# Side chains at the interface of a minibinder and a conjugal transfer protein

Our target was a conjugal transfer protein from the Sulfolobaceae, or possibly a single domain of it.

Here is its sequence: MEESEKYLLALLKASWEDEAKLTLNEIQFIMFLLEKELGVELNLDFTPSIFGPYSLNLKETLKRLVSQGIVEVIKSVSLSTFDIYVLRNNVEVEIEDNVMNFFRYWIRKDYYEIFKYLLVSYGSYFDTPMTRR

We began with this helical minibinder of 70 residues: SFYEFGLRILGNVAEILEEGTPEEQQAAATWIKKLIDYLKKLVDKYGDPEIDELYNLAKQILKEWEERNN

The site on the target combined a helical surface, including Y111, Y112, F115, K116, L119 and V120, with loops carrying I50, F51, L79, F82, F126 and D127. The binder faced it with helices 1 and 2. Each trial altered the best design so far, which I'll call the template. All the structures and outcomes were computed, not measured, so they could be mistaken.

## Trial 1: V13->R

The binder bearing V13->R was predicted to engage the target less tightly than the template did. V13, on helix 1, had only grazed the target's F115, and with arginine there the binder could not be placed reliably. Perhaps a long, charged side chain had no room beside that ring.

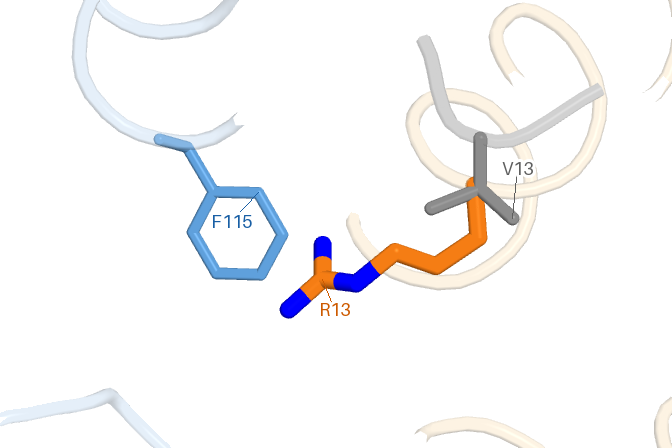
V13->R beside the target's F115, with the old side chain in gray, the new one in orange and the target residue in blue. In every panel, a dashed line is a polar contact in that particular model; some don't hold up in repeat predictions, and the text doesn't count them.

## Trial 2: Y38->A

The Y38->A variant was a weaker predicted binder than the template. From helix 2, the tyrosine had rested against the target's loop residues I50 and F51. The variant gave no dependable structure, but a methyl group would presumably leave much of that hydrophobic patch uncovered.

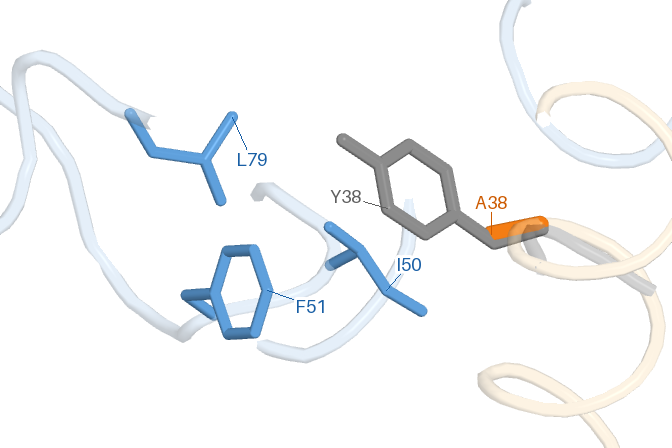
Y38->A, laid onto the template's pose, with the target's I50, F51 and L79.

## Trial 3: K34->R

Relative to the template, K34->R seemed to disfavor complex formation in the predictions. K34, on helix 2, had formed a salt bridge with the target's D127. Arginine kept the charge, so its bulkier tip may have been the difficulty, though the modelled complex was too uncertain to tell us.

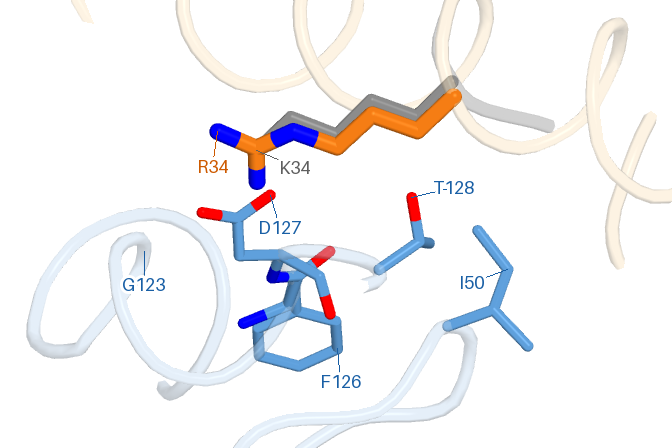
K34->R among the target's I50, G123, F126, D127 and T128.

## Trial 4: E15->R

With E15->R, the binder was predicted to engage the target far more tightly, and this variant became the template. Glutamate and arginine both lay against the target's Y112 from helix 1, so the contacts alone didn't explain the gain. Arginine can lie favorably along an aromatic ring, but simply removing the negative charge may have mattered more.

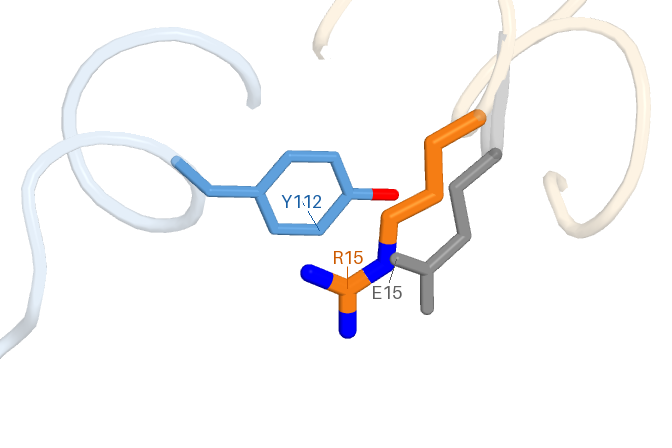
E15->R next to the target's Y112.

## Trial 5: D52->E

The D52->E variant was about the same as the template in predicted binding, and it was not kept. This position sat on helix 3, where neither acid made lasting contact with the target. An extra methylene there probably had little to act on.

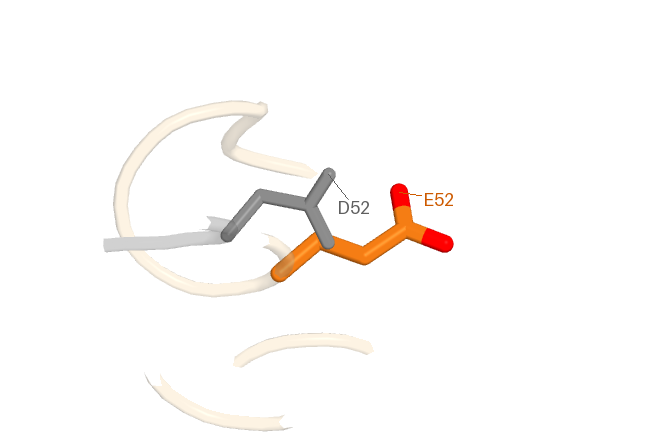
D52->E, with no target residue near enough to be drawn.

## Trial 6: R15->G + E24->D

In the calculations, R15->G + E24->D strongly disfavored complex formation relative to the template. R15 had leaned on the target's Y112, while E24, on helix 2, had reached the target's K116 and V120. No trustworthy complex emerged for the variant. Glycine removes a side chain and tends to loosen a helix, and aspartate has less reach than glutamate, so either mutation could have been responsible.

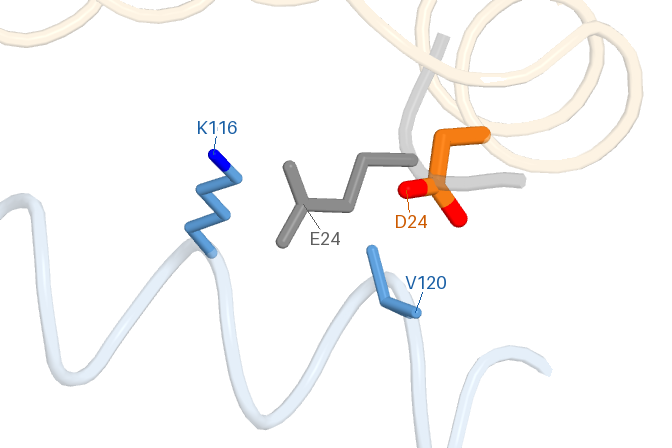
The E24->D mutation with the target's K116 and V120.

## Trial 7: I16->D + W31->D

The binder bearing I16->D + W31->D was predicted to hold the target far less tightly than the template did. I16, on helix 1, had nestled among the target's Y112, F115 and K116. W31, on helix 2, had covered the target's I50, F115, L119 and F126 and hydrogen-bonded to the I50 backbone.

The variant's placement was uncertain. Burying short acids against such an oily surface would probably be costly, although we couldn't divide the cost between the two mutations.

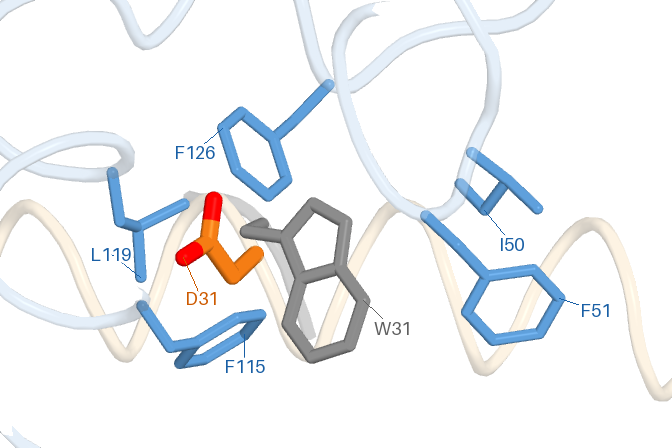
W31->D, superimposed on the template's pose, with the target's I50, F51, F115, L119 and F126.

## Trial 8: L35->N

The L35->N variant was computed to be a weaker binder than the template. On helix 2, leucine had touched the target's F51, whereas asparagine met I50. The binder's W31 also lost the target's F115, and its Y38 lost F51. New contacts appeared, from the binder's I9, N12 and Y38 to the target's F51, F115 and T128 respectively, but they apparently didn't make up for a polar amide in a hydrophobic cluster.

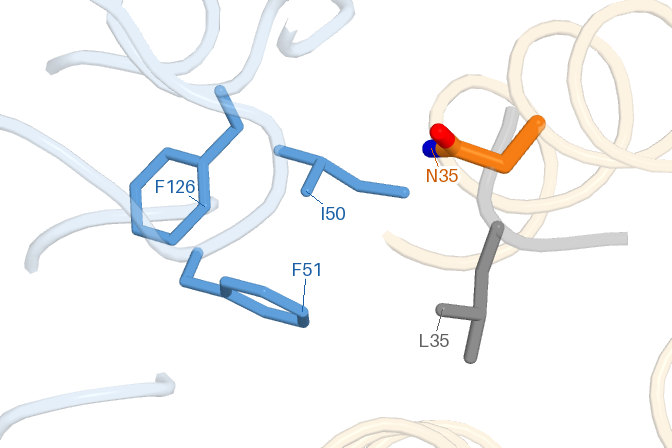
L35->N near the target's I50, F51 and F126.

## Trial 9: N12->W + A28->W

Relative to the template, N12->W + A28->W made the modelled complex far less favorable. N12, on helix 1, had sat against the target's Y112, and A28, on helix 2, had just brushed its L119. No reliable arrangement was found with the tryptophans. One or both may have been too bulky to let the helices settle onto the target.

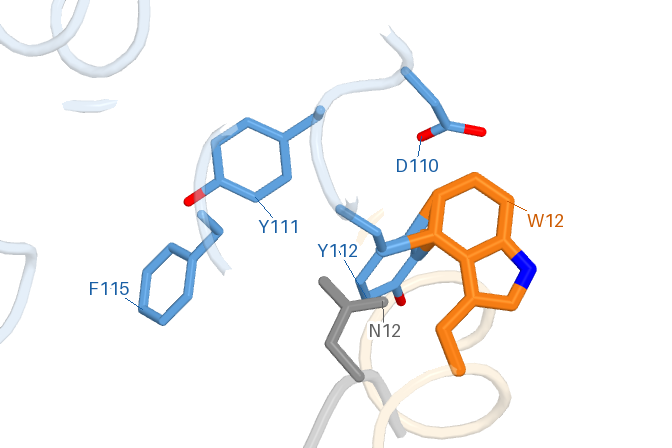
The N12->W mutation with the target's D110, Y111, Y112 and F115.

## Trial 10: R8->I + L17->F

The binder bearing R8->I + L17->F was predicted to engage the target more tightly than the template did, and both helix 1 mutations were carried forward. R8 had made no lasting contact, but isoleucine reached the target's F82. Position 17 had no steady partner on the target before or after. That made the new hydrophobic contact a plausible explanation, though this trial couldn't separate the two mutations.

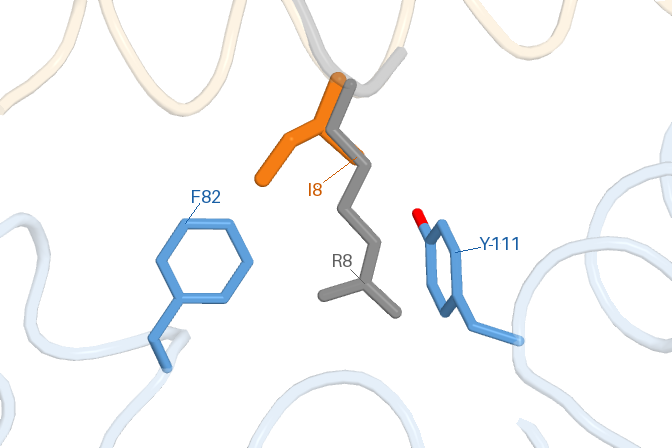
The R8->I mutation beside the target's F82 and Y111.

## Trial 11: F5->M

The F5->M variant came out as a weaker predicted binder than the template. Near the start of helix 1, phenylalanine had spanned the target's F51, L79 and F82, whereas methionine touched F51 and T81. The binder's L35 and Y38 also lost the target's F51, although its I9 picked that ring up. A broad, rigid side chain seemed to suit these loops better than a flexible one.

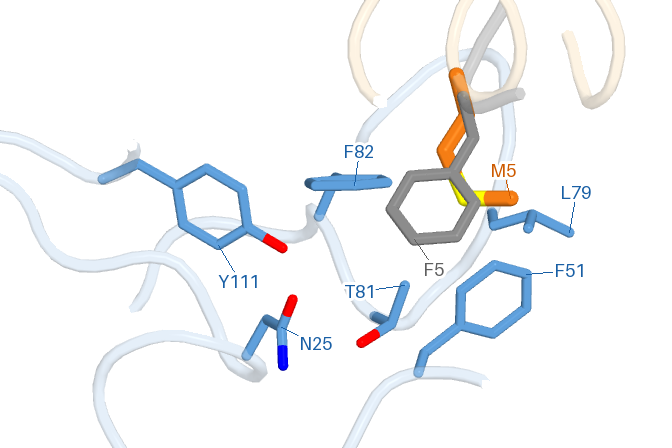
F5->M among the target's N25, F51, L79, T81, F82 and Y111.

## Trial 12: R15->F

Compared with the template, R15->F was predicted to disfavor complex formation. Phenylalanine still lay against the target's Y112, as arginine had. Farther away, the binder's S1 gained a backbone-to-backbone hydrogen bond with the target's S78, while the binder's Y38 parted from the target's F51. The local contact gave no clear explanation, but a stiff ring may have adapted less well to Y112.

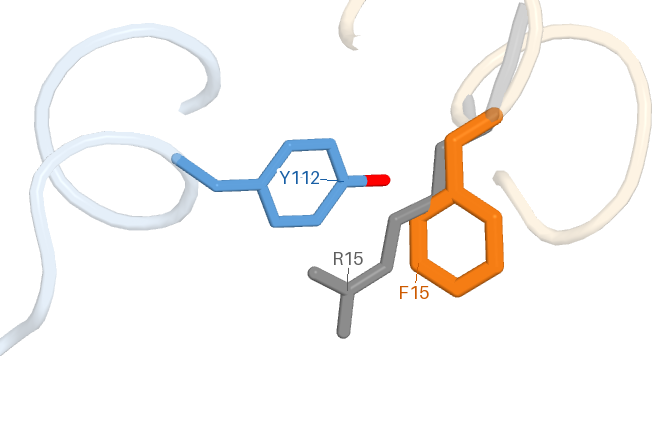
R15->F alongside the target's Y112.

## Trial 13: I9->Y + I16->L

With I9->Y + I16->L, both on helix 1, the binder was expected to engage the target less tightly than the template did. I9 had touched the target's Y111 and F115. Tyrosine lay against F51 and F115 and formed hydrogen bonds to Y111 and the F51 backbone. At binder position 16, leucine kept the target's Y112 and K116 but lost F115.

The binder's W31 also lost F115, and its Y38 lost F51. So new hydrogen bonds seemed not to repay the disturbed packing, whichever mutation had caused it.

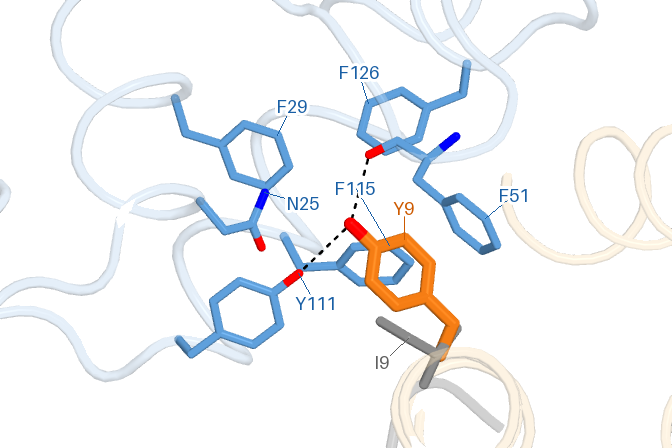
The I9->Y mutation with the target's N25, F29, F51, Y111, F115 and F126.

## Trial 14: I8->F

The I8->F variant was a stronger predicted binder than the template, and it took over that role. Isoleucine had reached the target's F82, and phenylalanine kept that contact while adding Y111. Because this mutation came alone, we could assign the gain to it. The larger ring probably helped by bridging an aromatic residue in a target loop and another in a target helix.

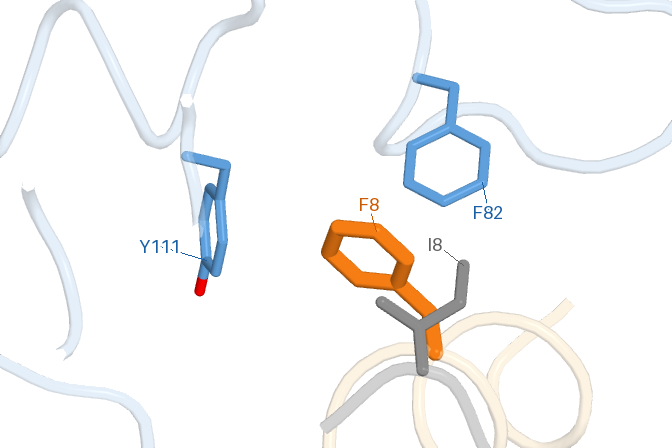
I8->F with the target's F82 and Y111.

## Trial 15: R15->K

Relative to the template, R15->K seemed to leave predicted complex formation about unchanged, and arginine stayed. Lysine rested on the target's Y112 too. Both offer a long, flexible chain with a positive tip, which suggested that arginine's particular head group wasn't essential.

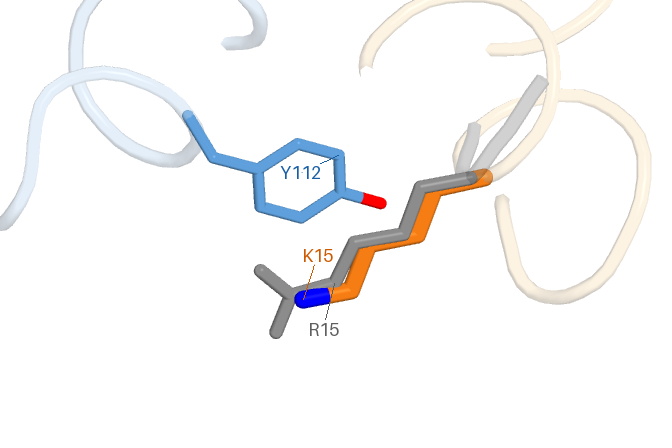
R15->K beside the target's Y112.

## Trial 16: E24->A

The binder bearing E24->A was predicted to engage the target far less tightly than the template did. In this template, the helix 2 glutamate had lain against the target's K116 and V120 and formed a salt bridge with K116. Alanine still touched K116 but lost both the bridge and V120. Charge and reach probably both counted here, which would also fit the earlier pair containing E24->D.

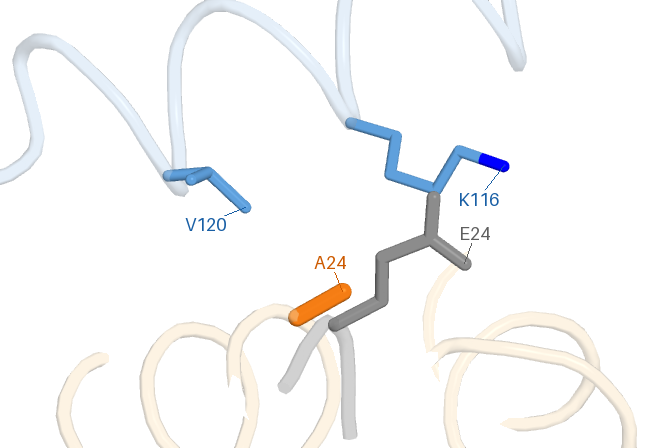
E24->A near the target's K116 and V120.

## Trial 17: F8->K

The F8->K variant was modelled as a weaker binder than the template. The ring had joined the target's F82 and Y111, while lysine found no steady partner, just like the original arginine. This aromatic patch appeared to prefer a hydrophobic side chain to a long, charged one.

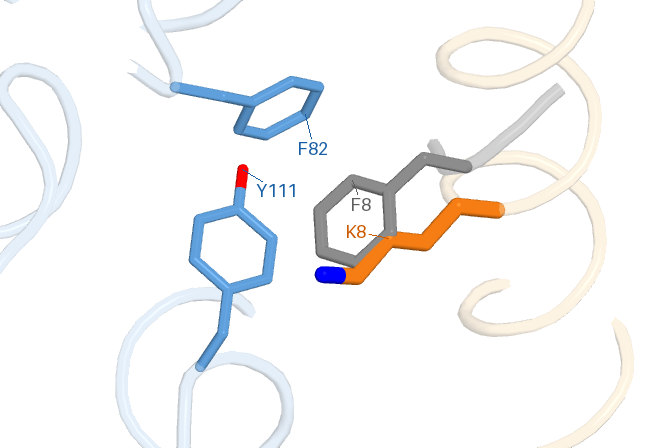
F8->K next to the target's F82 and Y111.

## Trial 18: R15->L + E19->D

In the predictions, R15->L + E19->D left complex formation much as it was, so the template stayed. On helix 1, leucine kept arginine's contact with the target's Y112. E19 had only skimmed that tyrosine, and aspartate made no lasting contact, while the backbone of the binder's I16 gained a hydrogen bond to it. A positive charge at position 15 may therefore have been dispensable, although the two mutations could have offset each other.

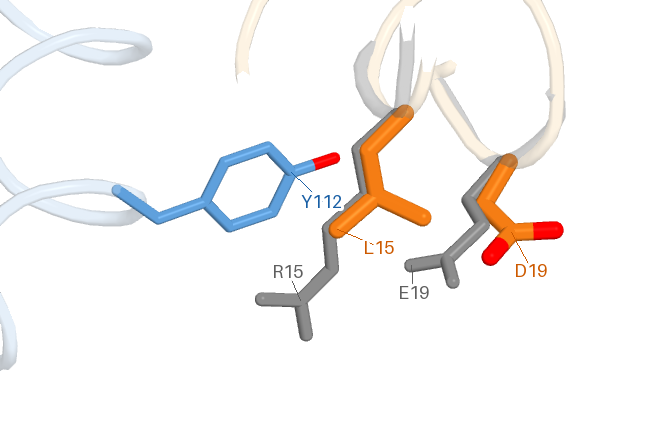
R15->L + E19->D with the target's Y112.

## What this target wanted from a binder

The best design overall was the one from trial 14, which differed from the start by R8->F + E15->R + L17->F. It was predicted to bind far better than the starting design, and its interface was modelled with confidence.

Here is its sequence: SFYEFGLFILGNVARIFEEGTPEEQQAAATWIKKLIDYLKKLVDKYGDPEIDELYNLAKQILKEWEERNN

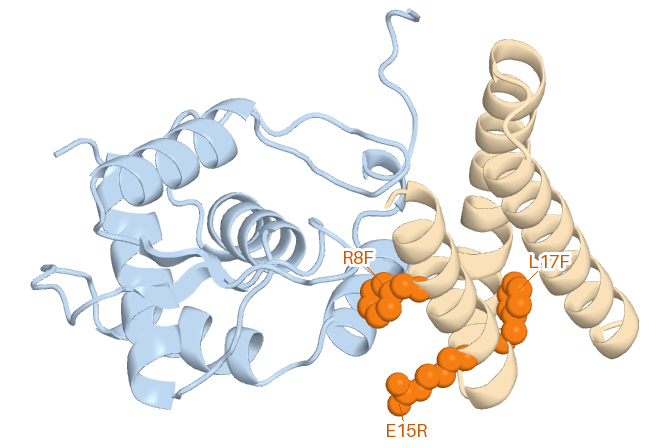
The whole final complex, with the target in pale blue, the binder in pale orange and the side chains that differ from the start as orange spheres.

So what did the predictions favor? On binder helix 1, they favored aromatic rings at positions 5 and 8, with F5 against the target's F51 and F8 spanning its F82 and Y111. The binder's I9, N12 and I16 continued that face along the target's helix. At binder position 15, beside the target's Y112, a flexible, non-acidic side chain looked best: arginine or lysine, and possibly leucine.

On helix 2, the favored design had E24 paired with the target's K116, and K34 with its D127. The binder's W31 covered the target's F115, L119 and F126, while hydrophobic side chains at binder positions 35 and 38 met the loop carrying I50 and F51.

The predictions argued against trimming the binder's E24 or Y38 to alanine, putting a charged or polar residue at 8, 13 or 35, placing glutamate or phenylalanine at 15, and even swapping K34 for arginine. From paired mutations only, they also warned against acids at 16 and 31 and tryptophans at 12 and 28. Overall, they favored a closely fitted hydrophobic face, rich in aromatic rings and flanked by salt bridges.